A phenylalanine sits in a loop of the endonuclease YncB, just after a glycine and a proline, between the end of a helix and a strand. The surface around it is the site addressed here by a 115-residue nanobody. The target is a thermonuclease-family protein from the Rhizobium/Agrobacterium group, and the sequence may be just one domain of it.

Target sequence: MDGQKIRIADIDTPEVGEPKCSSELALGNRATDRMLELINEGPFEIKAWPGRDADRYGRKLRVLIRDGPSLGDILVSEGLARTWSGRREPWC

Starting nanobody: EVQLVESGGGLVQAGESLRLSCAASGSIRHIIWMGWYRQPPGKQREGVAAINRLGRTNYAESVKGRFAISKANAKNTVYLQMNSLRPEDTAVYYCKVFGLLSEYWGQGTQVTVSS

Here is the predicted structure of the unmutated complex.
């Protein structure tokens, strides 16, 4: 079984596992559903994060590209994610 | 690891049809999209058609209405039916399968359409 985990490296999304508030959980669930929709709407390119293939926890750092913009950029434009700033920032 | 076996290329006259096949085996549970890319002589590789696990399809504008992609889930095989072939469809056709972690390419099969 391939137990590799993936992190969409260009964005920060609300937590769904241990959210700090109900609005973070709700937004995180919407972001997850939307990303699945985008992944299934059409083919995409997979790019490794520049200079780093995995984080210290072994998650593969990937950016998903469709016709120039990333799928992460789409989530940011829809208010479901934030562009990754180098650190996780609070949602509530 | 995924292995791809392509077949069905060849030489045909303009207006005729060919059907390409690509059978995938190995660790395929993480594959989301399967499809076909082509590289015409002296040009960059371009997408032709793709199908996902849910049956959604995507086509290059230049082949819409002439090419049809389909799959046989029990065989993990994708097919490209190429109808009304034109000389500009001449290219090496590559099967490609991919998911979130990795992509795999076939060895390529030549399709030549003479006028």
């Amino acid at each position: 079984m391939d137990g590799q985990k993936i992190r969409i490296a260009d964005i920060d999304t609300p937590e769904v596992g241990e959210p700090k508030c109900s609005s973070e959980l709700a937004l995180g669930n919407r972001a997850t559903d939307r990303m699945l929709e985008l992944i299934n709407e059409g083919p995409f390119e997979i790019k490794a994060w520049p200079g780093r293939d995995a984080d210290r926890y072994g998650r593969k750092l990937r950016v998903l590209i469709r016709d120039g913009p990333s799928l992460g950029d789409i989530l940011v434009s829809e208010g479901l994610a934030r562009t990754w700033s180098g650190r996780r920032e609070p949602w509530c | 690891e995924v292995q791809l076996v392509e077949s069905g290329g060849g030489l045909v006259q303009a207006g005729e049809s060919l059907r390409l096949s690509c059978a995938a085996s190995g660790s395929i549970r993480h594959i989301i999209w399967m499809g076909w890319y082509r590289q015409p002589p002296g040009k960059q590789r371009e997408g032709v058609a793709a199908i996902n696990r849910l049956g959604r399809t995507n086509y290059a504008e230049s082949v819409k209405g002439r090419f049809a992609i389909s799959k046989a889930n029990a065989k993990n095989t994708v097919y490209l039916q190429m109808n009304s072939l034109r000389p500009e469809d001449t290219a090496v056709y590559y099967c490609k399968v991919f998911g979130l972690l990795s992509e795999y390419w076939g060895q390529g099969t030549q399709v030549t359409v003479s006028s």

Numbering runs sequentially along each chain, with no antibody scheme. All structures and effects on binding were computed from modelled complexes, and none was measured.

That phenylalanine is the target's F44. At the start, the nanobody approached it with W33 from CDR1 and with F98 and L100 from CDR3, while CDR2 lay beside the target's N40 and P43. Each new design was made from the current lead, initially the starting nanobody, and compared with it.

The first design was R56->K/S102->L. In CDR2, R56 grazed the target's N40 and E41, and in CDR3, S102 brushed its I46. The pair was predicted to be harmless but no help, so the lead stayed. K56 rested against E41, keeping a positive charge near that acid, while L102 remained as marginal as the serine.

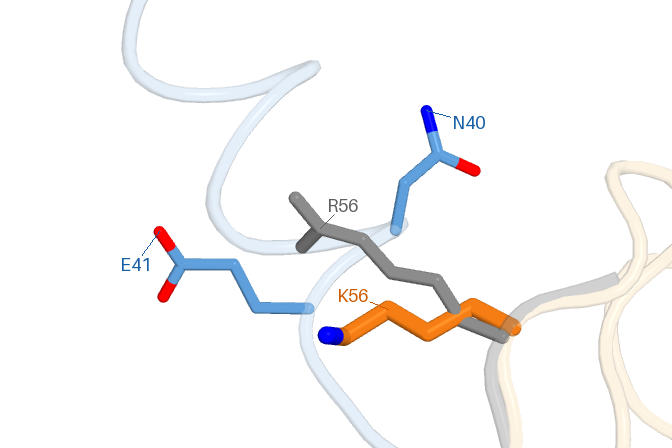
R56->K beside the target's N40 and E41, with the old side chain gray, the new one orange and target residues blue. These views use one predicted model apiece and draw its polar contacts as dashes; only those that persist from model to model count as bonds in the text.

Next came G99->V/L100->N in CDR3. G99 only skimmed the target's F44 and I46, whereas L100 nestled among its I6, I39, F44 and L64. Computed binding fell sharply, and the model could not place the nanobody with confidence. A polar amide is probably a poor partner for that hydrophobic patch, though valine may also have restricted the loop.

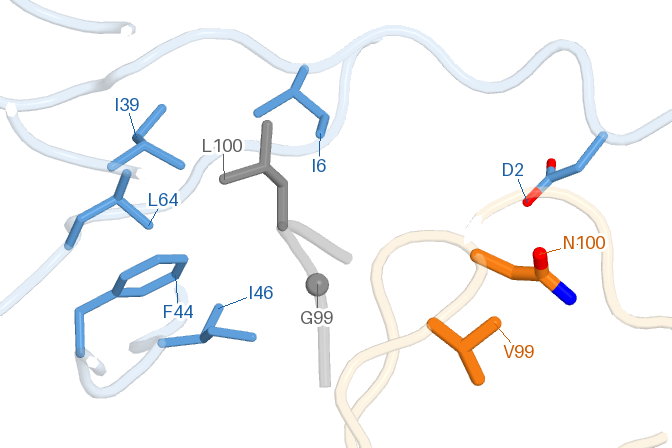
G99->V/L100->N laid onto the lead's pose, with the target's D2, I6, I39, F44, I46 and L64.

I32->T/F98->S changed a CDR1 residue that leaned on the target's I39 and a CDR3 ring that covered its P43, F44 and I46. This was a poorer predicted binder, with no reliable pose. Both mutations traded nonpolar surface for a hydroxyl, so either could have weakened the hydrophobic contact.

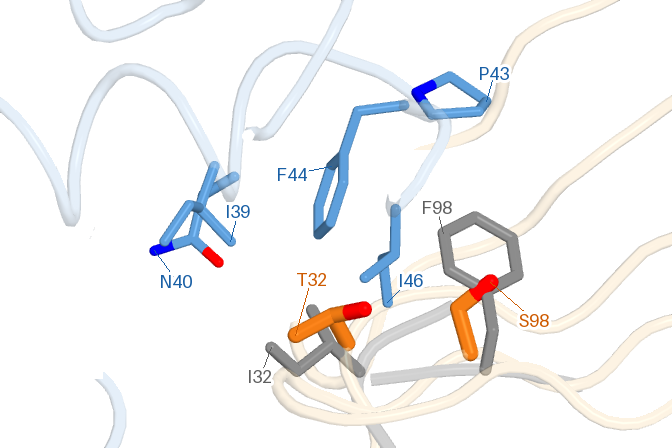
I32->T/F98->S with the target's I39, N40, P43, F44 and I46.

In H30->Q/L100->W, the CDR1 histidine had only faint contact with the target's D2, and the leucine was the one in the hydrophobic patch. Predicted affinity was much lower, and the binding mode became uncertain. Tryptophan may be too bulky for the space between the target's I6 and I39, although its effect was not separated from that of Q30.

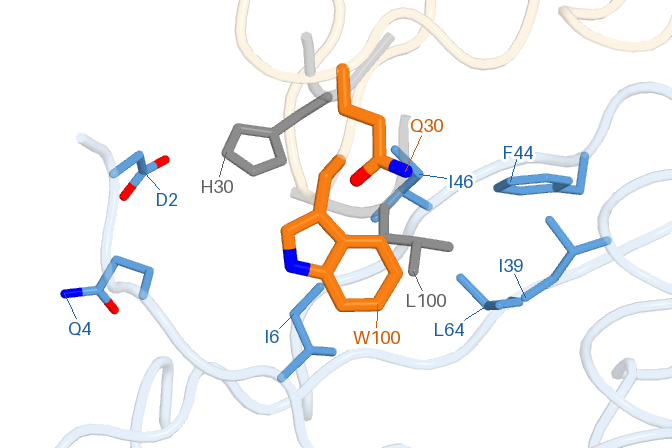
H30->Q/L100->W laid onto the lead's pose, with target residues including D2, I6, I39, F44 and L64.

R29->S/S102->P involved two peripheral residues, R29 in CDR1 just reaching the target's D2 and S102 just reaching its I46. By the model, this nanobody was far less likely to bind, and no convincing complex emerged. Such light contacts do not explain the drop. Proline might have distorted CDR3, or the positive charge near D2 might have mattered.

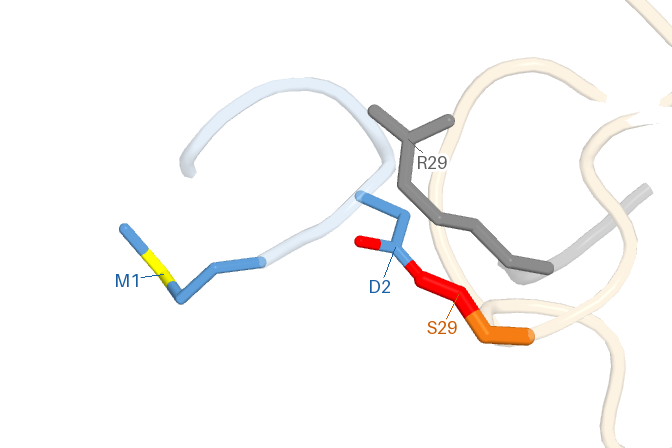
R29->S near the target's M1 and D2.

L100->N/L101->V replaced adjacent CDR3 leucines, the first in the hydrophobic patch and the second against the target's Q4, I6 and K60. The combination was predicted to be very harmful and left the pose unresolved. Both designs with N100 had now fared badly, which cast suspicion on the asparagine without clearing the valine.

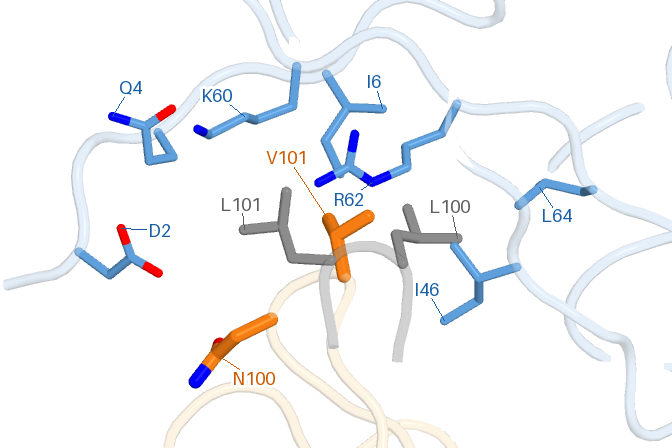
L100->N/L101->V laid onto the lead's pose, with target residues including Q4, I6, K60 and L64.

Then came W33->L/N58->D. W33 lay along the target's N40 through F44 and hydrogen-bonded to the backbone of I39 and G42, while N58 in CDR2 touched the target's P43. Computed binding went down steeply, with no trustworthy placement. Leucine has neither the broad ring nor the hydrogen-bond donor of tryptophan, a likely cost, and aspartate added a negative charge near an already acidic loop.

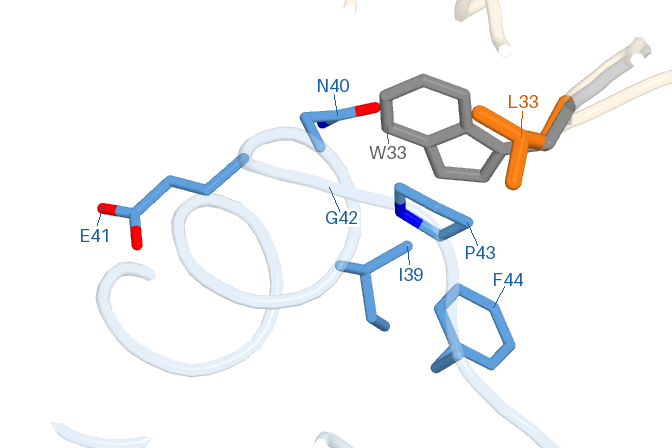
W33->L laid onto the lead's pose, along the target's I39 through F44.

W33->S/L54->V altered the same tryptophan together with a CDR2 leucine that rested on the target's N40. The result was a much poorer predicted binder that the model could not dock confidently. Serine can form hydrogen bonds, but it is probably too short to reach the same backbone or cover the loop.

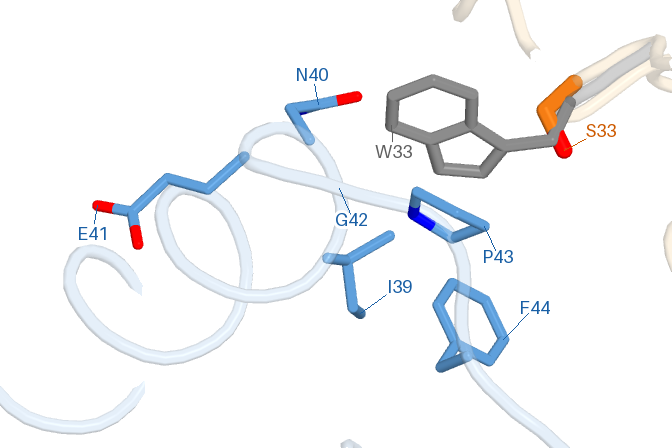
W33->S laid onto the lead's pose, along the target's I39 through F44.

L54->G/F98->L removed the side chain on the target's N40 and swapped the ring over its P43, F44 and I46. Predicted affinity was about the same, and the lead was kept. G54 had no consistent contact and W33 lost touch with the target's F44, but L98 retained the phenylalanine's partners. This suggested that L54 was dispensable and that a nonaromatic hydrophobe could serve at 98.

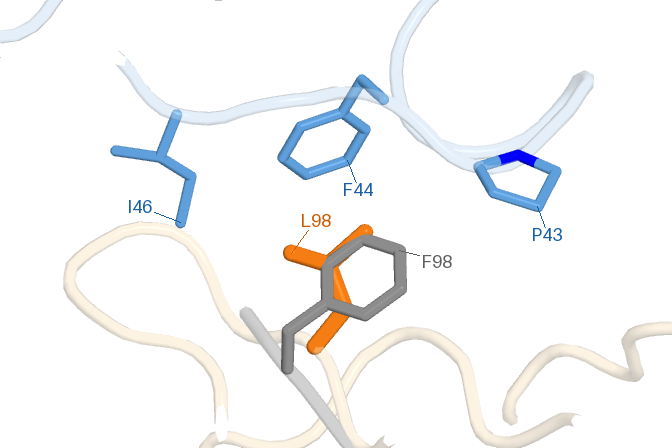
F98->L against the target's P43, F44 and I46.

L100->P/L101->A returned to the two leucines, one among the target's I6, I39, F44 and L64, the other against its Q4, I6 and K60. Computed binding went up, and this design became the current lead. P100 kept I6, I39 and L64, giving up F44 and gaining the target's M1. A101 still touched Q4, and its backbone now hydrogen-bonded to the target's R62. Smaller nonpolar residues may have let CDR3 settle closer, though neither mutation was tested alone.

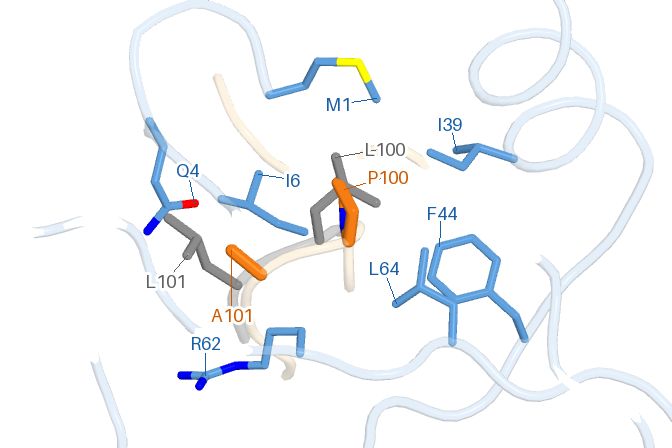
L100->P/L101->A with the target's M1, Q4, I6, I39, F44, R62 and L64.

On this new background came N58->S/S102->F. N58 sat against the target's P43, and S102 brushed its Q4 and I46. The model found binding about equally likely, so neither mutation was carried forward. S58 still met P43, and F102 lay against the target's Q4 and K60. The added contact brought no net gain, perhaps because it lay at the polar rim of the site.

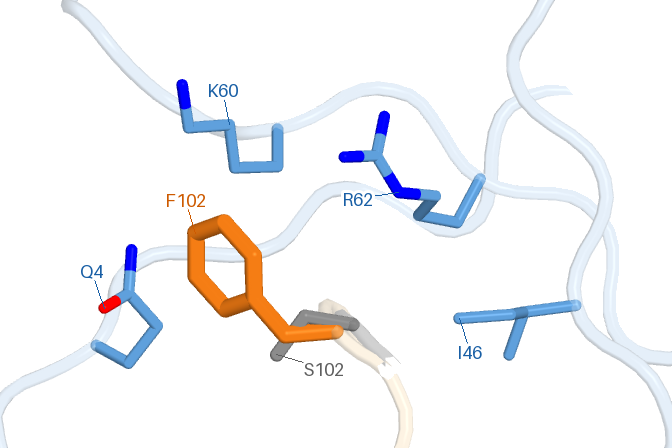
S102->F with the target's Q4, I46, K60 and R62.

In N52->D/A101->I, both original residues made hydrogen bonds: N52 in CDR2 to the backbone of the target's N40, and A101, which also touched Q4, through its own backbone to the target's R62. Predicted affinity dropped heavily, and no dependable pose remained. Aspartate cannot donate a side-chain hydrogen bond as asparagine does. Isoleucine, like the earlier valine, branches next to the backbone and may fit position 101 less well than leucine or alanine. Either could have been responsible.

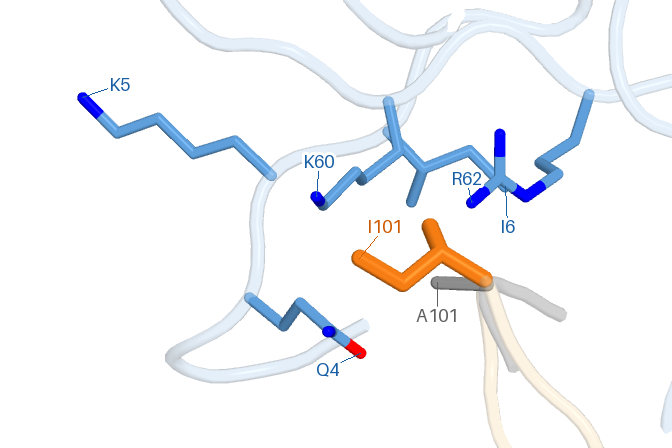
A101->I laid onto the lead's pose, with the target's Q4, K5, I6, K60 and R62.

N58->V/F98->K changed two neighbors of the target's P43, with F98 also touching F44. This pair was predicted to be strongly harmful, and the complex could not be modelled with confidence. A charged lysine on that nonpolar surface was a plausible cause, consistent with the earlier results for serine and leucine at 98, but valine's share was unknown.

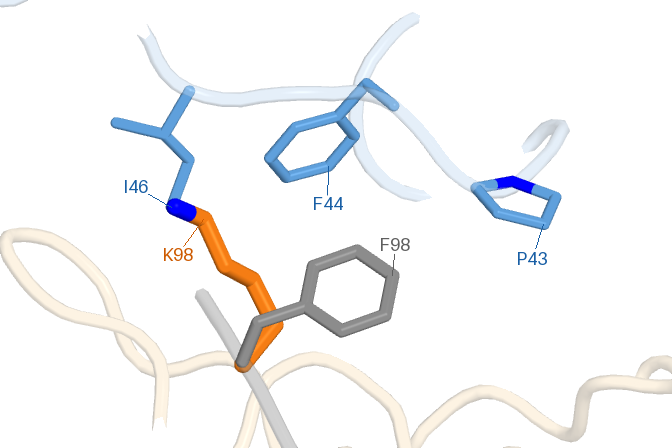
F98->K laid onto the lead's pose, with the target's P43, F44 and I46.

H30->F/W33->T came next. In the current lead, H30 hydrogen-bonded to the backbone of the target's D2 and touched its G3 and Q4. W33 bonded to the backbone of the target's I39 and G42 and covered N40 through P43. The variant was far less likely to bind, by the model, and its position was uncertain. Both mutations removed hydrogen-bonding rings, and the recurring losses without W33 pointed toward the tryptophan, although it was never changed alone.

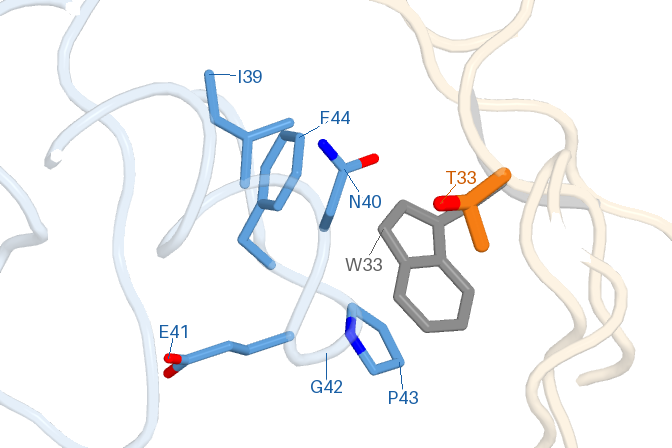
W33->T laid onto the lead's pose, along the target's I39 through F44.

I32->V/L54->M modified the isoleucine on the target's I39 and a leucine that by now only grazed its N40. Computed binding held level, leaving the lead in place. V32 still reached I39, while M54 found no lasting partner. A slightly smaller hydrophobe seemed sufficient at 32, and position 54 again appeared to contribute little.

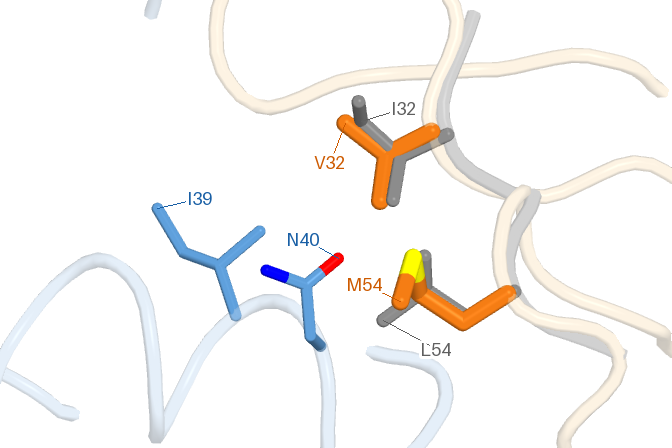
I32->V/L54->M near the target's I39 and N40.

In F98->W/P100->L, the phenylalanine had been against the target's P43 and F44, and the proline against its M1, I6, I39 and L64. The mutations were predicted to be helpful, and the design took over as the current lead, with A101 retained. W98 kept both partners and added a hydrogen bond to the backbone of the target's F44. The restored L100 touched I6, I39 and once more F44. Tryptophan's combination of a nonpolar face and an NH donor may explain the gain, but the leucine could have contributed too.

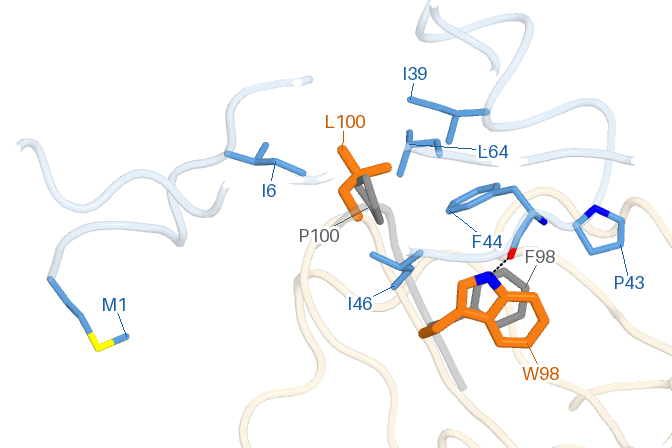
F98->W/P100->L with the target's M1, I6, I39, P43, F44, I46 and L64.

R29->K/G99->K changed two lightly engaged residues, R29 near the target's D2 and G99 near its F44 and I46. Predicted affinity was lower, and the lead stood. K29 made no steady contact. K99 formed a salt bridge with the target's D2, but both W33 and L100 lost contact with F44. The new charge pair may have shifted the nanobody at the expense of its central packing.

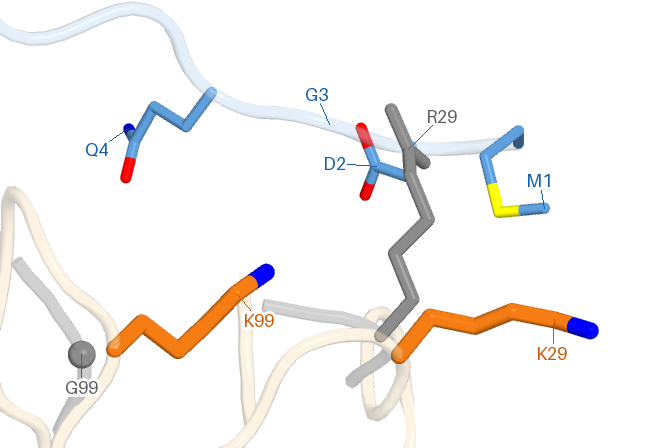
R29->K/G99->K with the target's M1, D2, G3 and Q4.

The best design overall was therefore the one produced by F98->W/P100->L. Because position 100 had returned to leucine, it differed from the start only by F98->W/L101->A. It was a far better predicted binder than the starting nanobody, with moderate confidence in the modelled interface.

Final nanobody: EVQLVESGGGLVQAGESLRLSCAASGSIRHIIWMGWYRQPPGKQREGVAAINRLGRTNYAESVKGRFAISKANAKNTVYLQMNSLRPEDTAVYYCKVWGLASEYWGQGTQVTVSS

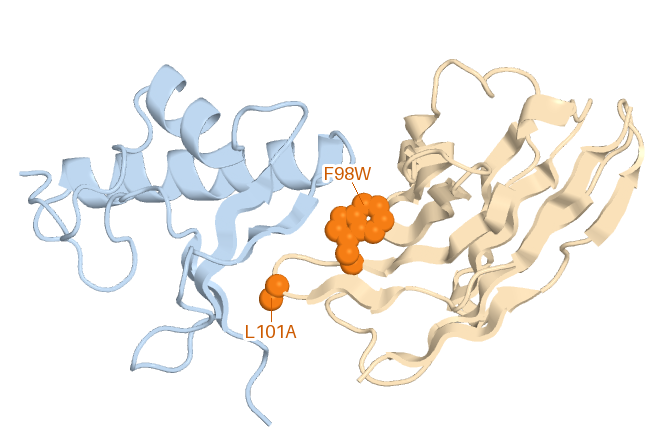
The whole final complex, target pale blue and nanobody pale orange, with the side chains that differ from the start as orange spheres.

For this target, the predictions favor covering the nonpolar surface around F44 while hydrogen-bonding to the exposed backbone nearby. On the nanobody, that means tryptophan at 33, lying along the target's loop and bonding to I39, and a sizeable hydrophobe at 98 over the target's P43 and F44, with tryptophan offering another backbone bond. Position 100 suits leucine or proline against the target's I6 and I39, and alanine at 101 goes with a backbone bond to the target's R62. Isoleucine or valine at 32 and asparagine at 52 support the contact at the end of the helix. Positions 54, 56, 58 and 102 accepted some substitutions without predicted gain.

The predictions argue against replacing the nanobody's W33 or G99, and against serine or lysine at 98, asparagine or tryptophan at 100, valine or isoleucine at 101, aspartate at 52 and proline at 102. Since mutations came in pairs, these are cautions more than individual verdicts. Above all, the modelled complexes favor preserving the packing around the target's F44 over adding contacts at the rim.